Biochemist: The target is a macro domain-containing protein from Clupeocephala, possibly just one domain of it: MGEVGEEERSRLRDCYHHSLQKATDTKLRTVAFPCISTGIYGYPPEQAVHVALETVRKYLDEHHEKLDRVIFCVFLPTDKELYLKNLPLYFPSGESTHTHLNSSCFLVGE

The starting binder is a nanobody, numbered sequentially along its chain: QVQLQESGGGLVQAGGSLRLSCAASGTIDEILMSGWYRQAPGKEREFVATILLGDITFYADSVKGRFTISRDNAKNTVYLQMNSLKPEDTAVYYCAVMALSGDLAEYWGQGTQVTVSS

Predicted starting complex, target first:
Amino acid sequence: MGEVGEEERSRLRDCYHHSLQKATDTKLRTVAFPCISTGIYGYPPEQAVHVALETVRKYLDEHHEKLDRVIFCVFLPTDKELYLKNLPLYFPSGESTHTHLNSSCFLVGE
Amino acid sequence: QVQLQESGGGLVQAGGSLRLSCAASGTIDEILMSGWYRQAPGKEREFVATILLGDITFYADSVKGRFTISRDNAKNTVYLQMNSLKPEDTAVYYCAVMALSGDLAEYWGQGTQVTVSS
Repeated sequence: MGEVGEEERSRLRDCYHHSLQKATDTKLRTVAFPCISTGIYGYPPEQAVHVALETVRKYLDEHHEKLDRVIFCVFLPTDKELYLKNLPLYFPSGESTHTHLNSSCFLVGE
Repeated sequence: QVQLQESGGGLVQAGGSLRLSCAASGTIDEILMSGWYRQAPGKEREFVATILLGDITFYADSVKGRFTISRDNAKNTVYLQMNSLKPEDTAVYYCAVMALSGDLAEYWGQGTQVTVSS
């Protein structure tokens, strides 16, 4: 089940965007996300990681003054591997765009 | 340091309900995210539910519509209301939080057993 349609992709994107918007509307400066790729919307894990990272990157590009940081808290090893692989595509290393906080948590922003 | 204590597990017949609680104690500046994971014998730990700041929730497909995650910030406690339980829900349930306690870190509870008999 590796294929999803644009409607499913859009719903997952909206979940991340709505969460970010809710946070900034209520004046929160930090948002933490789990990996929600498996078991939610039937979404293939790696495709879900791309949606998550892309949505957060775009939001931060447009609204960086409203948030100090976004944290991906990835508790499961297989999800961690996917985030480690794909994080540099959206948050290139060697800049202050992402930081590994510990073995399971990745900060982006600041 | 943050310590997590789960409670509310037990033995229940299929179709029954349980409410799990996870109380956080210690030095806590802020809880950013709380969640529930479970591990059945011989299987890998899997995601069940999470609640973010702003009370935004996500659920695994296998529990959506049957389980509800909620929290009480005044008590630093997160809950999992589990309805319409199935034998497939049998597992040790763990709570996990991402919290500021000086530094930002993840914390896990010790787990509570849920057994659903047919």

Where do they meet?

Structural biologist: The nanobody covers target strands bearing Ala32, Phe33 and Cys73, loops bearing Pro34, Ile36 and Phe75, and a helix bearing Ser19 and Lys22. All three CDRs and some framework take part. The structures are computed, and each effect reflects a model's assessment of the interface, not a measurement. The best design so far is our reference, and every replacement is in the binder.

Biochemist: In CDR2, Gly54 hydrogen-bonds through its backbone to the target's Lys22, and Ile56 rests on Ser19 and Lys22. Which direction does binding move with Gly54 to Trp and Ile56 to Gln?

Structural biologist: Nowhere; the prediction stays about flat. Trp54 spreads over the target's Ser19, Lys22, Ala23, Leu28 and Val31, and Gln56 hydrogen-bonds to Ser19. These gains may merely offset the lost backbone bond. Neither replacement is kept.

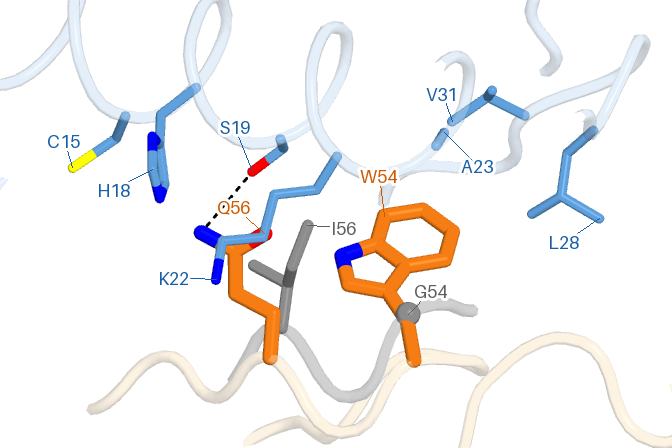
Gly54 to Trp and Ile56 to Gln near target Ser19, Lys22 and Leu28, with old side chains gray, new ones orange and target residues blue. Dashes in these pictures mark polar contacts in a single prediction; the description keeps to bonds found in a majority of the models.

Biochemist: Ala105 in CDR3 grazes the target's Asn102. After Ala105 to Thr, does the nanobody bind more or less avidly?

Structural biologist: Apparently neither; predicted binding looks unchanged. Threonine also only brushes Asn102, so its hydroxyl seems to find little use. Alanine stays.

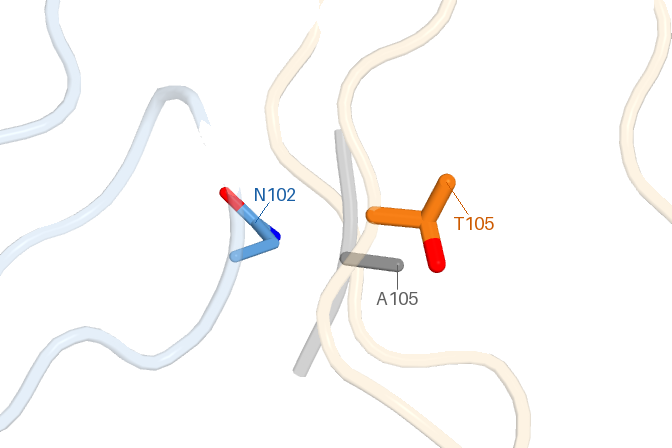
Ala105 to Thr beside target Asn102.

Biochemist: Met98 in CDR3 lies against the target's Cys73 and Cys105. Would Met98 to Val, with Ile56 to Asn at the helix, outcompete the reference?

Structural biologist: Plausibly not; they look evenly matched in the model. Val98 keeps both cysteines and adds the target's Phe75, while Asn56 keeps Ser19 but loses Lys22. Small effects may cancel, and the reference stands.

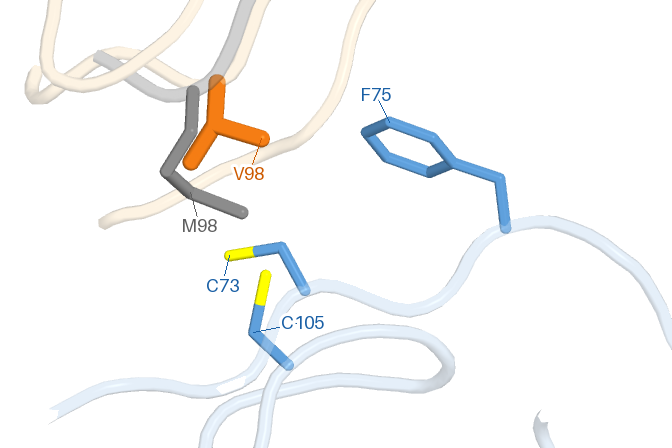
Met98 to Val among target Cys73, Phe75 and Cys105.

Biochemist: Leu32 in CDR1 only skims the target's Thr30, Ala32 and Ile71. Which way does binding move with Leu32 to Ser?

Structural biologist: Downward, by prediction, and the model cannot place the binder reliably. Such light contacts hardly explain that, though leucine may shield the strands or support its own loop in a way small, polar serine cannot.

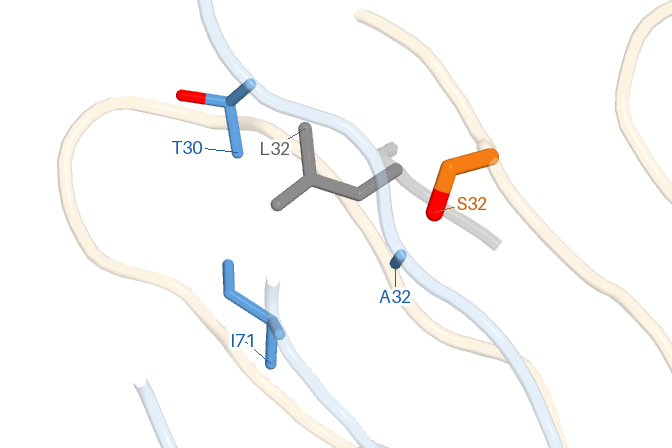
Leu32 to Ser near target Thr30, Ala32 and Ile71.

Biochemist: Met33 in CDR1 contacts the target's Phe33, Pro34, Cys73 and Phe75, and Thr50 in CDR2 meets Pro34. After Met33 to Leu and Thr50 to Tyr, is binding more or less avid?

Structural biologist: More avid, the model suggests, so this becomes the reference. Leu33 sits on the target's Pro34 and Phe75. Tyr50 touches both and hydrogen-bonds to the Cys35 backbone. Elsewhere, binder Glu106 gains a salt bridge to target Lys80. A snugger fit on this nonpolar patch is plausible, but neither replacement can claim the credit alone.

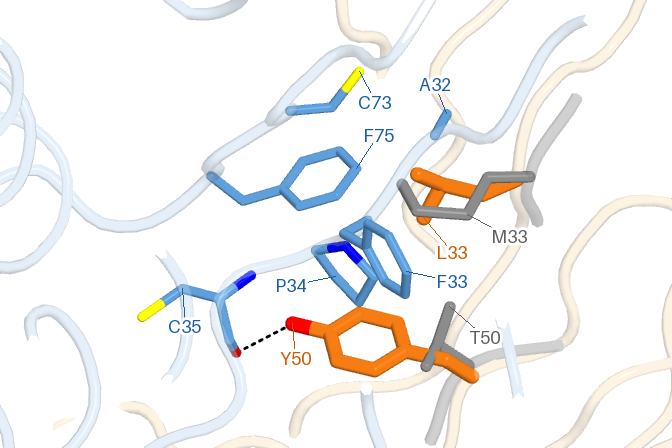
Met33 to Leu and Thr50 to Tyr around target Pro34, Cys35 and Phe75.

Biochemist: Ala96 in CDR3, like Leu33, rests on the target's Phe75. Would Leu33 to Met with Ala96 to Tyr outcompete the reference?

Structural biologist: No, it is predicted to lose badly, with no dependable pose. Methionine was accommodated at the start, so I suspect tyrosine crowds Phe75, though the pair leaves that unproven.

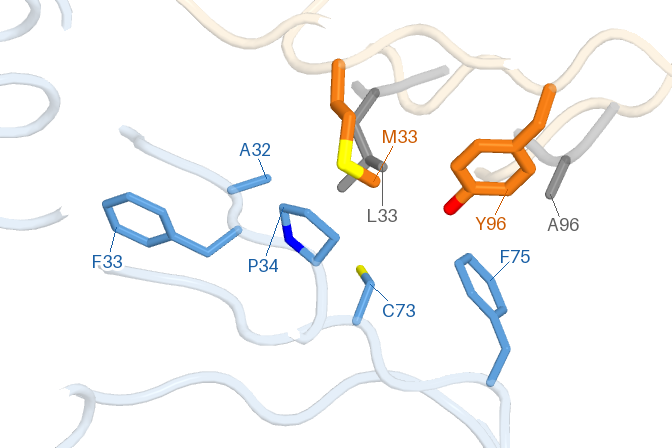
Leu33 to Met and Ala96 to Tyr near target Pro34, Cys73 and Phe75.

Biochemist: Ile56 still leans on the target's Ser19 and Lys22. Where does binding go with Ile56 to Leu?

Structural biologist: Downward, in the prediction. Leucine touches the same two residues, but binder Tyr50 loses the target's Phe75. The different branching may shift CDR2, although the local contacts offer no explanation.

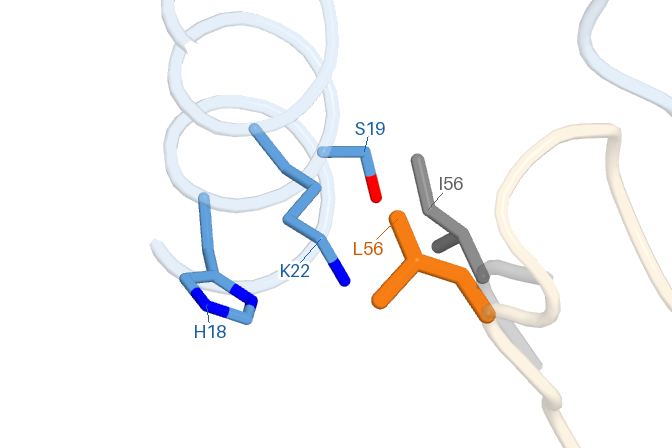
Ile56 to Leu beside target His18, Ser19 and Lys22.

Biochemist: Tyr50 contacts the target's Pro34, Phe75 and Cys35 backbone. After Tyr50 to Leu, does it bind more or less avidly?

Structural biologist: Far less avidly, the model suggests, and no reliable pose emerges. Leucine's forked, nonpolar tip may fit poorly beside that backbone; hydrophobicity alone seems insufficient.

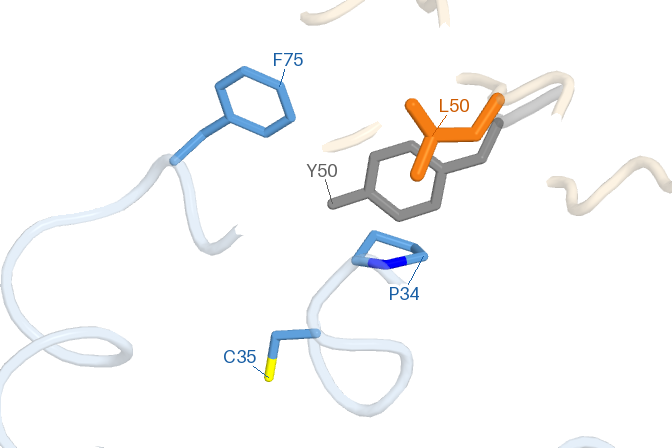
Tyr50 to Leu near target Pro34, Cys35 and Phe75.

Biochemist: Asp55 in CDR2 brushes the target's Lys22, and Ala96 meets Phe75. Would Asp55 to Tyr with Ala96 to Leu outcompete the reference?

Structural biologist: No, it is expected to lose heavily, and its placement is uncertain. Enlarging position 96 again looks suspect, but removing a negative charge near Lys22 could also cost something.

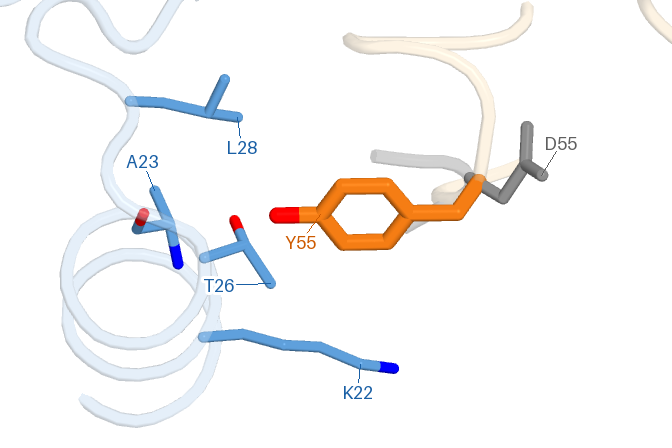
Asp55 to Tyr near target Lys22, Ala23, Thr26 and Leu28.

Biochemist: Leu33 covers the target's Pro34 and Phe75. Leu104 in CDR3 contacts the target's Ile71 and Cys105, with a backbone hydrogen bond to Asn102. Which direction does binding move with Leu33 to Asn and Leu104 to Ile?

Structural biologist: Sharply downward, as computed, without a trustworthy pose. Asparagine brings a polar amide to a greasy patch, and isoleucine branches closer to the bonded backbone. Either could be responsible.

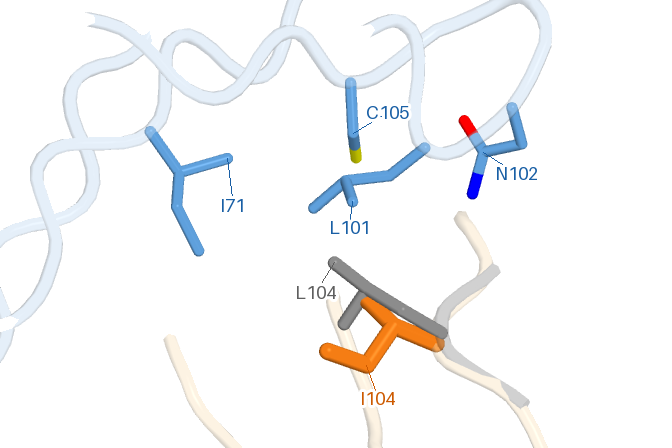
Leu104 to Ile, overlaid on the reference pose, near target Ile71, Leu101, Asn102 and Cys105.

Biochemist: Leu32 now rests on the target's Ala32, and Leu52 in CDR2 on its Phe33 and Pro34. After Leu32 to Ile and Leu52 to Trp, is binding more or less avid?

Structural biologist: Apparently neither; the prediction hardly changes. Trp52 adds the target's Cys15 and Ile36, while Ile32 eases away from Ala32. Binder Asp55 and Asp61 gain salt bridges to target Lys22 and Arg11, but framework contacts with target Ile40 vanish. It looks like an even trade, and the reference stays.

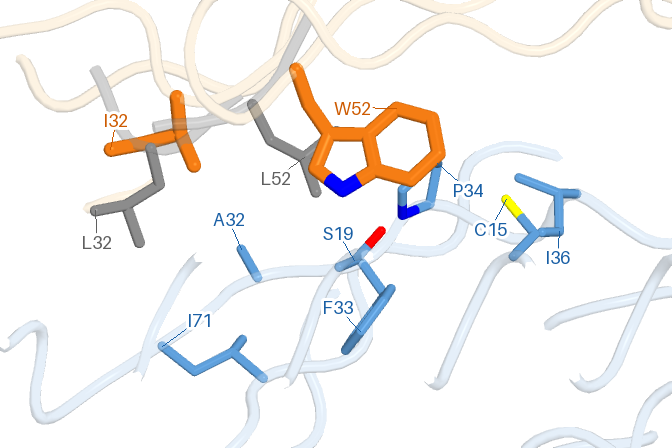
Leu52 to Trp and Leu32 to Ile near target Cys15, Ala32, Phe33, Pro34 and Ile36.

Biochemist: Would Tyr50 to Arg, at the target's Pro34, Cys35 and Phe75, outcompete the reference?

Structural biologist: No, it is predicted to lose by a wide margin, with no settled pose. Burying a positive charge there, with no acidic partner among those residues, is probably costly.

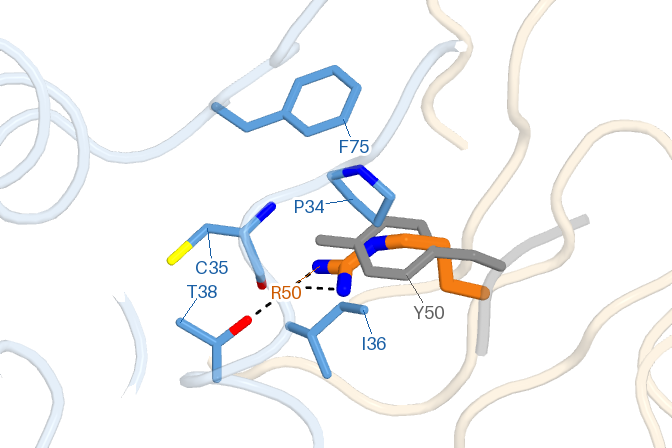
Tyr50 to Arg near target Pro34, Cys35, Ile36 and Phe75.

Biochemist: Take Tyr50 on that same patch and Leu104 on the target's Ile71 and Cys105. Which way does binding move with Tyr50 to Asp and Leu104 to Gly?

Structural biologist: Steeply downward, the model says, and it finds no convincing pose. Aspartate would also bury a charge, while glycine removes a nonpolar side chain and may loosen CDR3. Their shares cannot be separated.

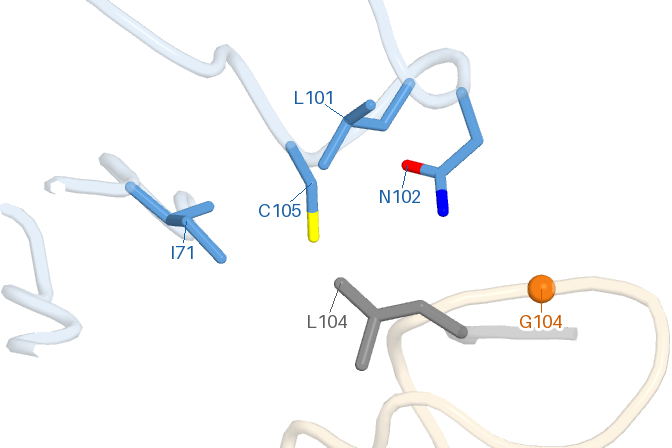
Leu104 to Gly, overlaid on the reference pose, near target Ile71, Leu101, Asn102 and Cys105.

Biochemist: Leu52 lies on the target's Phe33 and Pro34. After Leu52 to Ala, does the nanobody bind more or less avidly?

Structural biologist: More avidly, by prediction, making this the reference. Alanine just grazes the target's Ala32, but binder Phe47 and Tyr50 now reach target Ile36, and binder Leu53 reaches target Thr30. The smaller side chain may let its neighbors settle better, even though the design with tryptophan was tolerated.

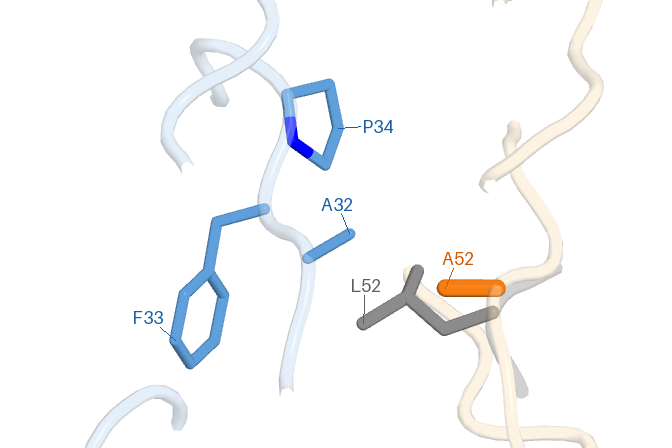
Leu52 to Ala near target Ala32, Phe33 and Pro34.

Biochemist: Leu33 now contacts the target's Ala32, Phe33, Pro34 and Phe75. Glu106 in CDR3 touches the target's Phe75, pairs with Lys80 and hydrogen-bonds to Ser104. Would Leu33 to Val with Glu106 to Leu outcompete the reference?

Structural biologist: No, the prediction has it losing badly. Val33 reaches only the target's Cys73. Leu106 keeps Phe75 but can make neither polar interaction, and binder Phe47 loses target Ile36. Both shorter reach and lost charge probably matter.

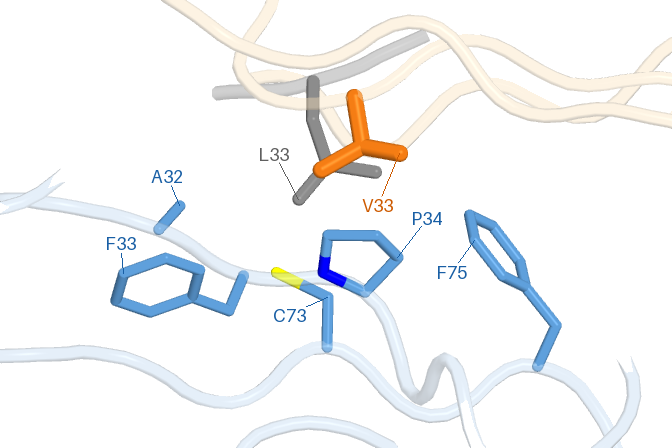
Leu33 to Val near target Ala32, Phe33, Pro34, Cys73 and Phe75.

Biochemist: Leu33 has those same partners, and Leu104 now sits on the target's Leu101 and Cys105, its backbone bonded to Asn102. Where does binding go with Leu33 to Phe and Leu104 to Phe?

Structural biologist: Far downward, in the model. The ring at 33 retains much of the patch, but the ring at 104 meets the target's Arg69, Ile71 and Leu101, losing Cys105 and the backbone bond. Binder Phe47 again loses target Ile36. Either ring might push the binder out of position.

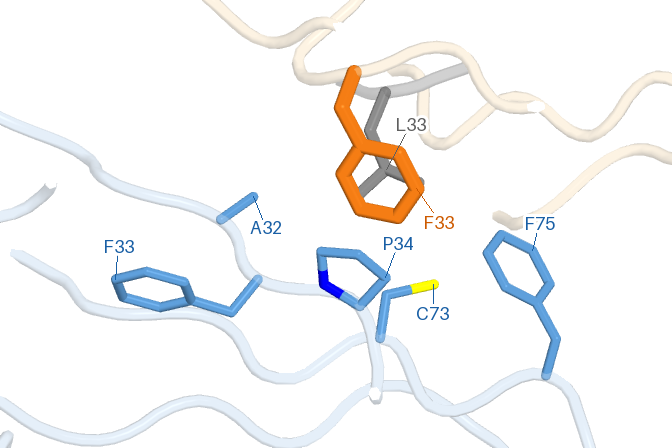
Leu33 to Phe near target Ala32, Phe33, Pro34, Cys73 and Phe75.

Biochemist: Tyr50 now rests on the target's Pro34 and Ile36, and Ala52 skims its Ala32. After Tyr50 to His and Ala52 to Glu, is binding more or less avid?

Structural biologist: Much less avid, the model suggests, with no reliable pose. A polar ring and a carboxylate both seem ill suited to this nonpolar surface, though neither is isolated here.

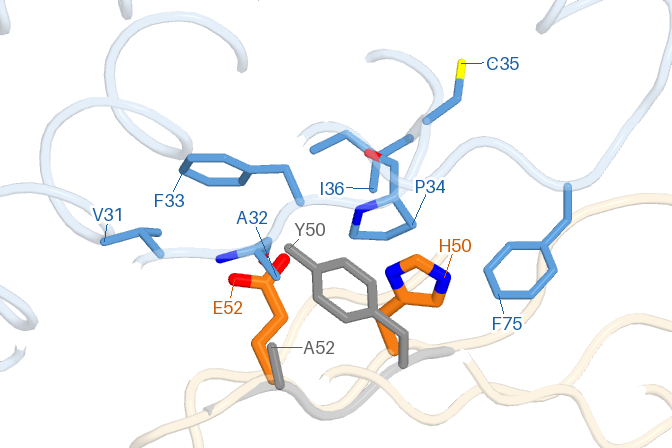
Tyr50 to His and Ala52 to Glu, overlaid on the reference pose, near target Ala32, Phe33, Pro34 and Ile36.

Biochemist: Would Tyr50 to Thr, at the target's Pro34 and Ile36, outcompete the reference?

Structural biologist: Yes, the prediction says it would, and it becomes the reference. Threonine touches only Pro34, but binder Phe47 joins it there, binder Leu32 reaches target Cys73, and binder Ala52 settles onto target Ala32. With position 52 small, a compact residue may allow closer seating. Tyrosine evidently isn't essential to the earlier gain.

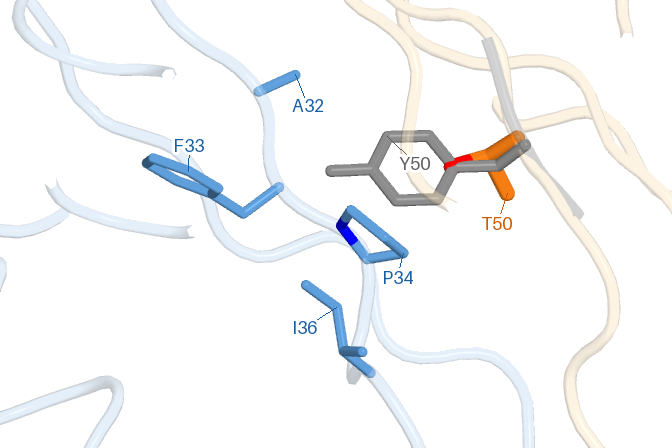
Tyr50 to Thr near target Ala32, Phe33, Pro34 and Ile36.

Biochemist: Which design is best overall?

Structural biologist: That one, with a confidently modelled interface and far better predicted binding than the start. It differs only by Met33 to Leu and Leu52 to Ala: QVQLQESGGGLVQAGGSLRLSCAASGTIDEILLSGWYRQAPGKEREFVATIALGDITFYADSVKGRFTISRDNAKNTVYLQMNSLKPEDTAVYYCAVMALSGDLAEYWGQGTQVTVSS

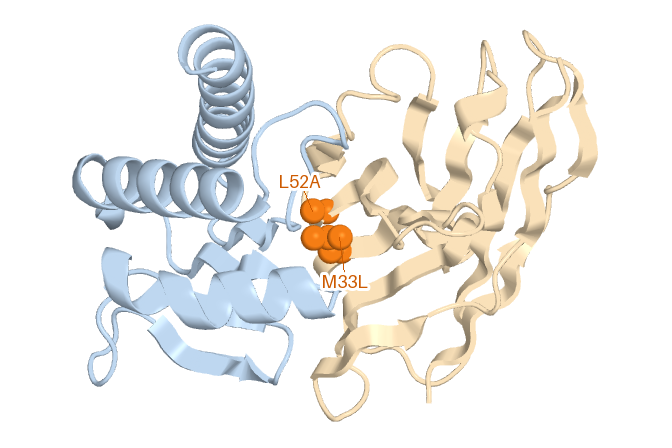
The final complex, target pale blue and binder pale orange, with side chains that differ from the start as orange spheres.

Biochemist: What does this target want from a binder?

Structural biologist: The predictions favor close nonpolar packing around its Pro34 and Phe75. Binder Leu33 spans both, Phe47 and Phe58 cover the target's Pro34 and Ile36, and binder Tyr37, Ala96, Met98 and Trp108 surround Phe75. They favor small, uncharged residues at binder positions 50 and 52, aliphatic ones at 32 and 104, and isoleucine over leucine at 56. At the rim, binder Glu106 and Asp61 supply negative charge for the target's Lys80 and Arg11.

They disfavor serine at 32 and leucine or charge at 50. Less certainly, because those replacements came in pairs, avoid bulk at 96, charge at 52, and giving up Leu33, Leu104 or Glu106.